# Side-chain replacements in a minibinder against HP1

Target, HP1: MTMYYKNGFYDDTDGGFVPEGAVKISEDLYRTLLDGQAQGKQIIADKTGNPVLIAPQPSAAHELNLDTLQWEISPEKMTALLAETQNQLIANIDSHAATIYSTWTRFESEYRERQAAAEAFKSANYQGECSRYITDFAKRAGLDNKTATNLILTQAAGLEKLQMELANQRMRKYELKHEALSDEELQRIHDDIIGKMQTLAEAQQ

Starting binder: SEEDESIRSAVEGFRTINELIRLILETPPEEAAAAYRRLAEMVNANDFAAMTNREYVEQAAEMKREFERLAREAQ

Here is the predicted structure of the unmutated complex.
């Protein structure tokens, strides 16, 4: 049995078809090629038609150099690829933060009005006219207006801290704009930011 | 790290205050004494200080005393 390659494998067993111009290969090479292909490599013909293993294409901007069997990218295309990666990661950071913020602020106007009323009542030393934002809550909670006010202010302070921490993580998107960052470094910084944002998101779960 | 601890503190503090508010609003009257004792235990000045700025520590202490008082009255 003799093995041949031309855009596929053929053998001459039992008078089997072999395309014109196919190259003869050893059984050891055949097994090596199949093993490499099973591991995710590609089989291509070199300049003389002989089958060889190469790595998968790293990006659409990479071109195969048939003399070296290496994927190559121009410095200009590499710069553009990295800039596009930066933009995509920055957009993801902003989008992720926006999603989290929206879950915290579902009733933002209500919360801000209640907070403002509580701040005003506290500033008046818990005396005088008291907004229904406080008194309706106090009634349902079984609390006096002072305790209800302080609880509202504590909740507002907690939300403010979460929003500050989220904003701080979103501002880290500018870390991706530093020159000389590799693709691995960009991804590592991005994943750290997203991880911290996800921890903040747990506050509503 | 200091940043990780700040983030975890903000999350735990906000969850605590929201759980406290939920318990206040959802507890039936026949369970009031146990509920107020639980609320008093949930109010920890260090947890609230970690969640809020320093000026709210005194308010947390006042809330804890009020919940302890309400627990005694509900028995």
């Amino acid at each position: 049995m003799t093995m041949y390659y031309k855009n596929g494998f053929y053998d001459d067993t039992d008078g089997g078809f072999v395309p014109e111009g196919a190259v003869k290969i050893s059984e050891d090479l055949y097994r090596t090629l199949l093993d490499g292909q099973a591991q995710g490599k590609q089989i291509i013909a070199d300049k003389t038609g002989n089958p060889v293993l190469i790595a998968p294409q790293p990006s659409a901007a990479h071109e195969l150099n048939l003399d070296t069997l290496q994927w190559e990218i121009s410095p200009e295309k590499m710069t553009a690829l990295l800039a596009e990666t930066q933009n995509q990661l920055i957009a993801n950071i902003d989008s992720h933060a926006a999603t989290i913020y929206s879950t915290w602020t579902r009733f933002e106007s209500e919360y801000r009005e209640r907070q403002a009323a509580a701040e005003a009542f506290k500033s008046a030393n818990y005396q005088g006219e008291c907004s229904r934002y406080i008194t309706d809550f106090a009634k349902r909670a079984g609390l006096d207006n002072k305790t209800a006010t302080n609880l509202i202010l504590t909740q507002a302070a907690g939300l403010e801290k979460l929003q500050m921490e989220l904003a701080n993580q979103r501002m880290r998107k500018y870390e991706l704009k530093h020159e000389a960052l590799s693709d691995e470094e960009l991804q590592r910084i991005h994943d750290d930011i997203i991880g911290k944002m996800q921890t903040l998101a747990e506050a509503q779960q | 790290s200091e940043e990780d601890e700040s983030i975890r503190s903000a999350v735990e503090g906000f969850r605590t205050i929201n759980e406290l508010i939920r318990l206040i609003l959802e507890t039936p009257p026949e369970e009031a004494a146990a509920a107020y004792r639980r609320l008093a235990e949930m109010v920890n000045a260090n947890d609230f200080a970690a969640m809020t700025n320093r000026e709210y520590v005194e308010q947390a202490a006042e809330m804890k005393r009020e919940f302890e008082r309400l627990a005694r009255e509900a028995q």

All structures and binding outcomes described here came from computational prediction, and none was measured.

## Trial 1

Two binder replacements were made together: I to L at position 17 and T to S at position 52. I17, in helix 1, had touched target L151, T154 and Q155, while the loop residue T52 had touched target A157. The double variant showed better predicted binding and became the parent sequence.

L17 kept T154 and Q155, and S52 had no lasting contact. Elsewhere, binder P29 reached target G142, and binder Y36 hydrogen-bonded to the backbone of target A141. These additions may have helped, but neither replacement could be credited alone.

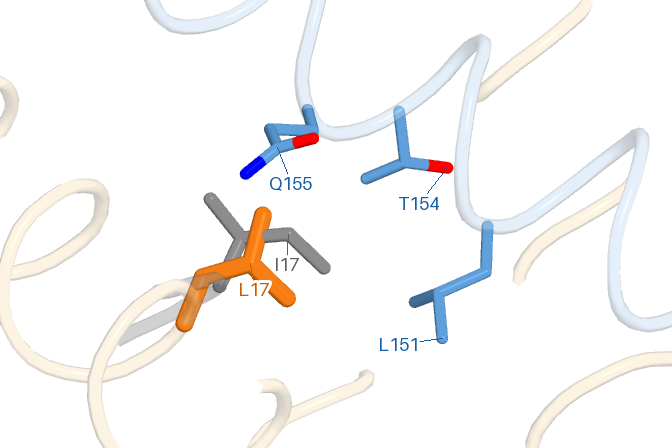
I to L at position 17 beside target L151, T154 and Q155, with the old side chain gray, the new one orange and target residues blue. The close-ups each come from a single predicted structure, whose polar contacts are dashed; the text goes by what most predictions agree on, which may be fewer bonds.

## Trial 2

The replacement was V to Y at position 11, in helix 1, where valine had rested against target T199, L200, E202 and A203. It rendered the binder less potent in the prediction, and the parent sequence stayed.

Y11 lost L200, and binder I7 lost target T199. The aromatic ring was probably too bulky to settle where valine had fitted.

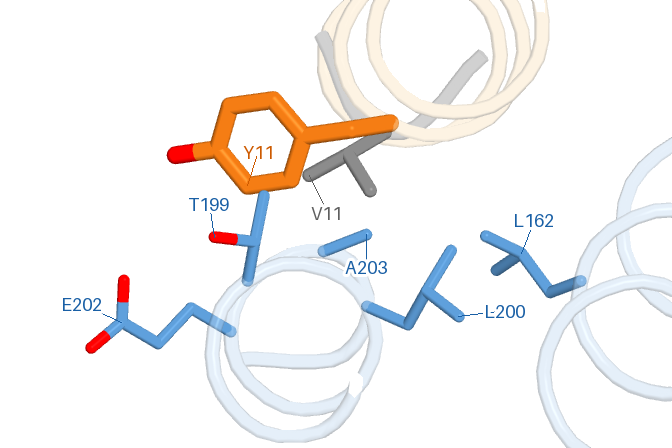
V to Y at position 11, with target L162, T199, L200, E202 and A203.

## Trial 3

The replacement was L to D at position 25, in helix 1, where leucine had lain against target F137, R140 and A141. According to the structural model, it greatly decreased binding, and it was dropped.

D25 held no stable contact, even with the positively charged R140. A short, charged side chain was presumably unable to cover this largely nonpolar patch.

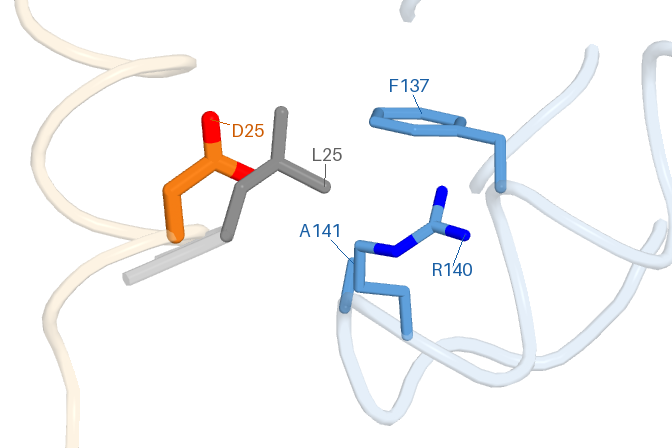
L to D at position 25, with target F137, R140 and A141.

## Trial 4

This trial combined E to D at position 3 with M to L at position 63. E3, in helix 1, had hydrogen-bonded to target Q169, touched K196 and sat near the like-charged E165. M63, in helix 3, had touched target N150 and L151. The variant showed poorer predicted binding and was set aside.

D3 kept Q169 and K196 without the close approach to E165, and L63 added T154. Both changes looked harmless locally, but the binder lost its P29 contact and Y36 hydrogen bond. Those losses may have mattered, though neither replacement was tested alone.

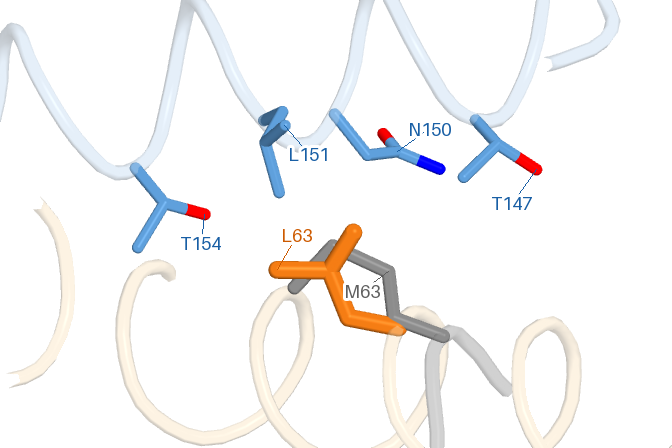
M to L at position 63, with target T147, N150, L151 and T154.

## Trial 5

The replacement was E to I at position 55, in helix 3, where glutamate had formed a salt bridge with target K122. It left the binder's predicted potency about the same and was not carried forward.

I55 touched target T154 instead, while binder R54 gained a salt bridge with target E119 and a backbone hydrogen bond to K122. The new interactions may have offset the lost one.

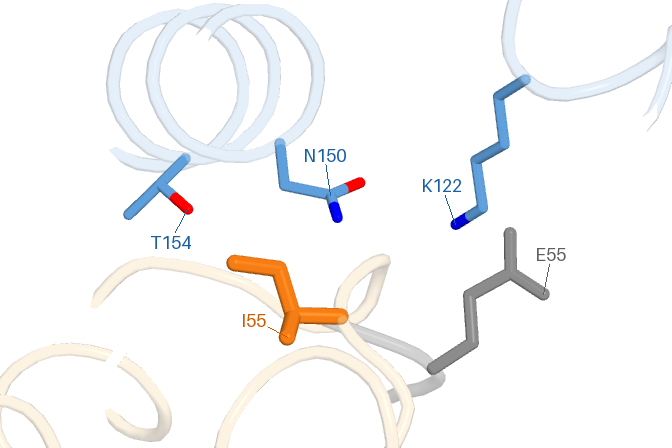
E to I at position 55, with target K122, N150 and T154.

## Trial 6

The replacement was P to E at position 29, in the loop after helix 1, where proline had touched target G142. According to the structural model, it decreased binding, so proline stayed.

E29 found no lasting partner, and no other contact changed. The rigid proline ring probably suited the target's glycine-containing loop better than a flexible, charged side chain did.

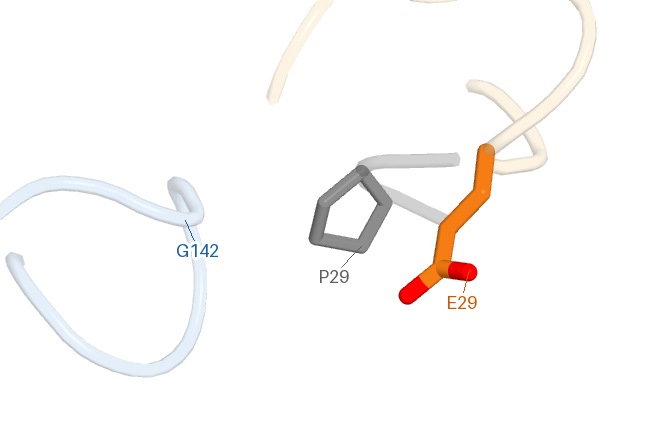
P to E at position 29, with target G142.

## Trial 7

The replacement was L to A at position 25, where leucine had covered target F137, R140 and A141. The variant showed much poorer predicted binding and was discarded.

A25 only grazed R140, and binder P29 lost target G142. New hydrogen bonds from binder Q59 to target T154 and the N150 backbone did not compensate. Since alanine is uncharged, the loss of nonpolar bulk seemed the likely problem shared with aspartate.

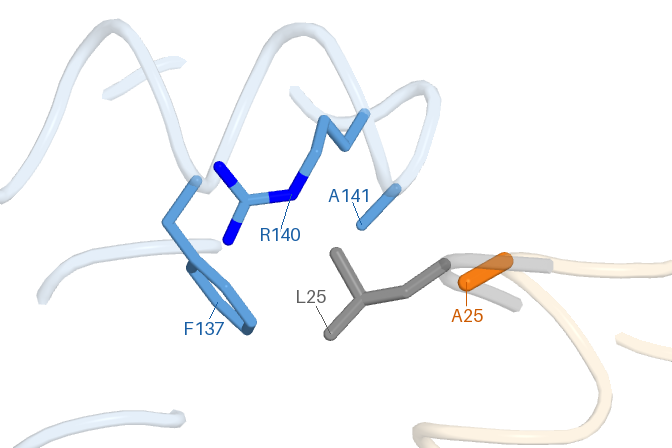
L to A at position 25, with target F137, R140 and A141.

## Trial 8

Helix 1 received V to K at position 11 and R to W at position 15. V11 had touched target T199, L200, E202 and A203, while R15 had touched E202 and A203 and hydrogen-bonded to the E202 backbone. The pair rendered the binder less potent in the prediction and was not kept.

K11 formed a salt bridge with E202 but lost L200. W15 kept A203 and hydrogen-bonded to the backbone of target Q205 instead. Losing L200 echoed the tyrosine variant and suggested a preference for a compact nonpolar residue at position 11, although W15 may also have contributed.

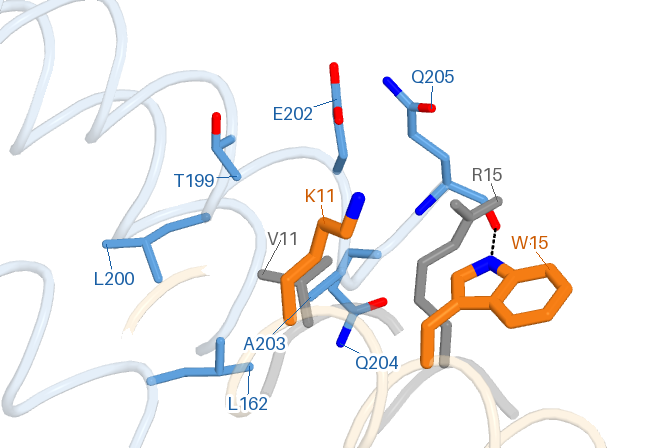
V to K at position 11 and R to W at position 15, with target residues including L200, E202, A203 and Q205.

## Trial 9

Helix 1 received R to A at position 8 and N to L at position 18. R8 had only brushed target T199, and N18 had hydrogen-bonded to target Q155. According to the structural model, the pair decreased binding, and the parent sequence stayed.

A8 made no lasting contact. L18 still touched Q155, but its side chain could not hydrogen-bond. Leaving that amide without its partner was a plausible cost, though the effect of A8 was not separated.

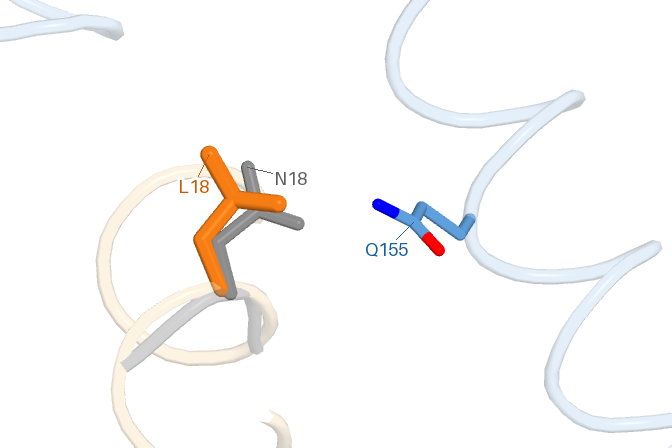
N to L at position 18, with target Q155.

## Trial 10

The replacement was L to F at position 25, the residue facing target F137, R140 and A141. The variant showed poorer predicted binding and was not kept.

F25 reached the same target residues, but binder V11 and R15 no longer rested against target E202. Nonpolar bulk probably explained why the drop was smaller than with alanine or aspartate, while the rigid ring may have seated the helix less well than leucine.

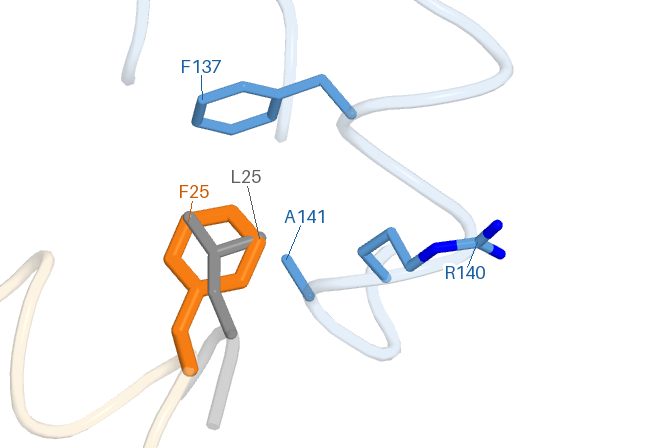
L to F at position 25, with target F137, R140 and A141.

## Trial 11

The replacement was Y to H at position 36, in helix 2, where tyrosine had hydrogen-bonded to the backbone of target A141. It rendered the binder more potent in the prediction, and this variant became the parent sequence.

H36 kept the hydrogen bond, and the binder shifted on the target. Binder A40 gained target T147, I7 gained Q169 and S6 hydrogen-bonded to E165, while V11 lost its contact with E202 and R15 its hydrogen bond there. The shorter histidine may have let helix 2 approach more closely. The S6 bond explained little, having also appeared in poorer variants.

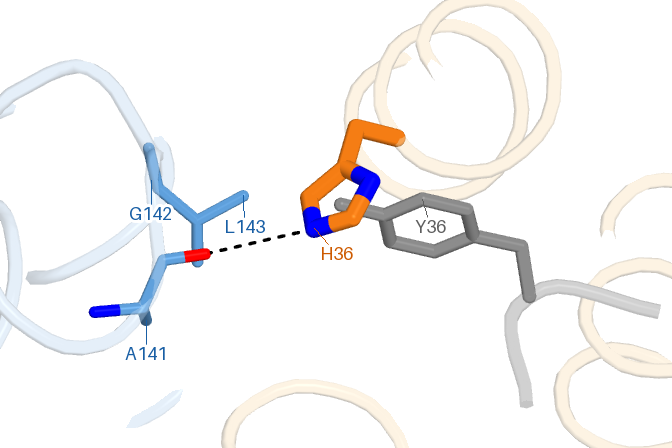
Y to H at position 36, with the old binder laid onto the new pose beside target A141, G142 and L143.

## Trial 12

The replacement was L to I at position 17, restoring the starting residue where leucine had touched target T154 and Q155. According to the structural model, it left binding essentially unaffected, and L17 stayed.

I17 made the same contacts, so either isomer appeared to fit. This hinted that T to S at position 52 had mattered more in trial 1, although the intervening change at position 36 left that uncertain.

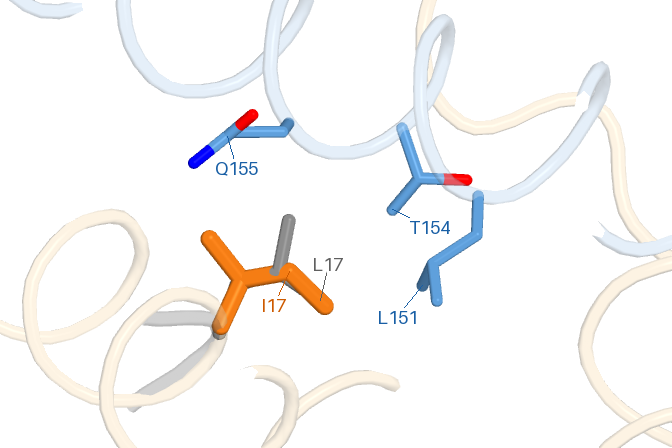
L to I at position 17, with target L151, T154 and Q155.

## Trial 13

This trial combined P to D at position 28, in a loop, with Q to A at position 59, in helix 3. Neither old residue had a lasting target contact in the parent sequence. The variant showed roughly unchanged predicted binding and was not adopted.

The new residues also stayed clear of the target, which probably explained the tolerance. Binder V11 regained target E202 without evident benefit.

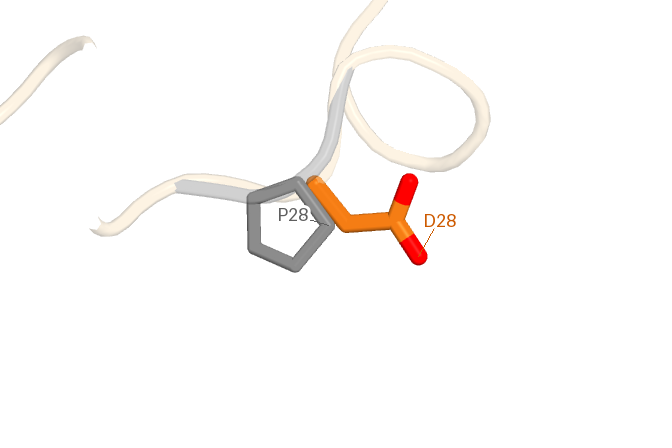
P to D at position 28, with no target residue near enough to draw.

## Trial 14

This trial combined I to V at position 24 with V to F at position 57. I24, in helix 1, had touched target A141, while V57, in helix 3, had no lasting contact. The pair rendered the binder neither clearly more nor less potent in the prediction, and the parent sequence stayed.

V24 still reached A141, F57 stayed off the target, and binder H36 added target G142. Valine seemed large enough to preserve the contact at position 24.

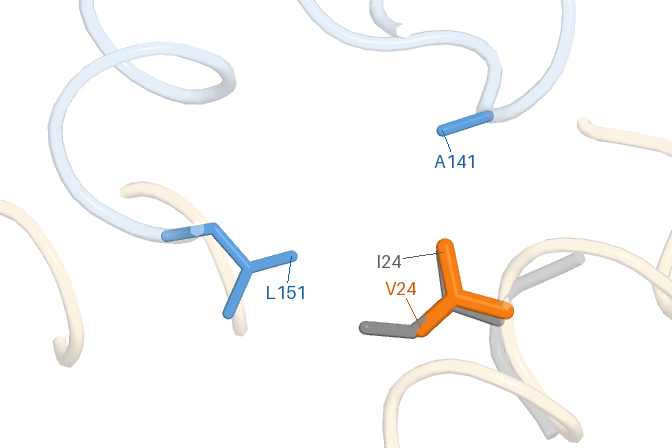
I to V at position 24, with target A141 and L151.

## Trial 15

The replacement was L to M at position 25, again opposite target F137, R140 and A141. According to the structural model, it left binding about the same, and leucine was retained.

M25 preserved these contacts, although binder I21 lost F137. Flexible, nonpolar and close to leucine in size, methionine probably adapted to the patch better than phenylalanine had.

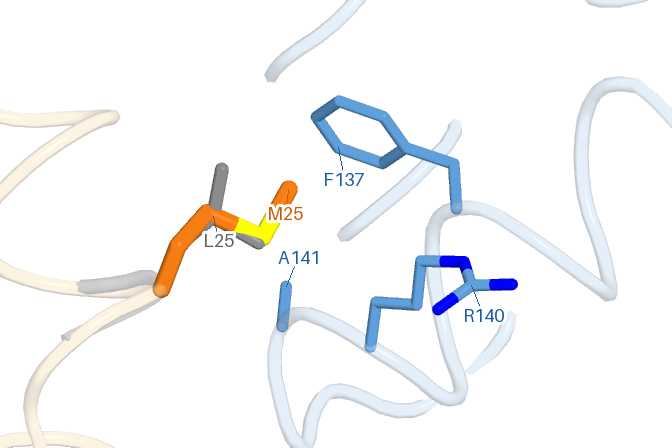
L to M at position 25, with target F137, R140 and A141.

## Final design and what the predictions favored

The best design came from trial 11 and carried I to L at position 17, T to S at position 52 and Y to H at position 36. Its modelled interface was confident, and its predicted binding was far better than that of the starting binder.

Final binder: SEEDESIRSAVEGFRTLNELIRLILETPPEEAAAAHRRLAEMVNANDFAAMSNREYVEQAAEMKREFERLAREAQ

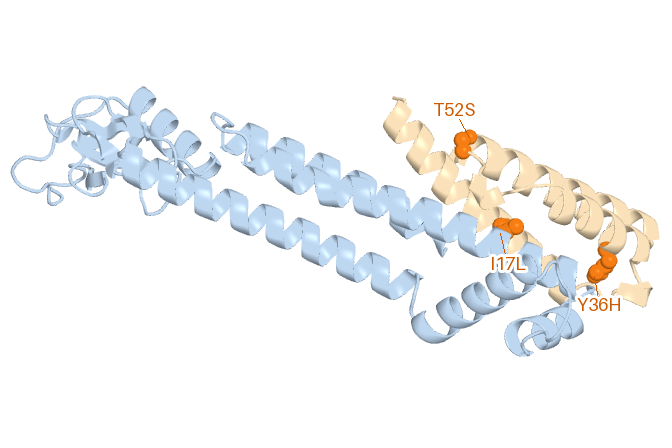
The whole final complex, with the target pale blue, the binder pale orange and side chains differing from the start as orange spheres.

Helix 1 carried much of the interface through nonpolar I7, V11, F14, L17, I21, I24 and L25. Binder E3, D4, S6 and N18 added polar links to target Q169, K196, E165 and Q155, respectively. H36, L39, A40, V43 and N44 in helix 2 met the target between A141 and L151, while F48, M51, N53 and Y56 met it between T154 and E165. Many of these positions were never varied.

The predictions favored a medium-sized aliphatic side chain, leucine or methionine, at position 25 against target F137, R140 and A141. They also favored compact valine at 11 against target L200, proline at 29 against G142, and histidine over tyrosine at 36 for the A141 backbone bond. Leucine or isoleucine served at 17. Paired replacements gave more tentative support to serine at 52, a hydrogen-bonding residue at 18, and isoleucine or valine at 24.

The choices to avoid were alanine or aspartate at 25 above all, along with phenylalanine there, tyrosine and possibly lysine at 11, and glutamate at 29. New salt bridges and hydrogen bonds did not rescue predicted binding in variants that lost nonpolar contact at 11 or 25.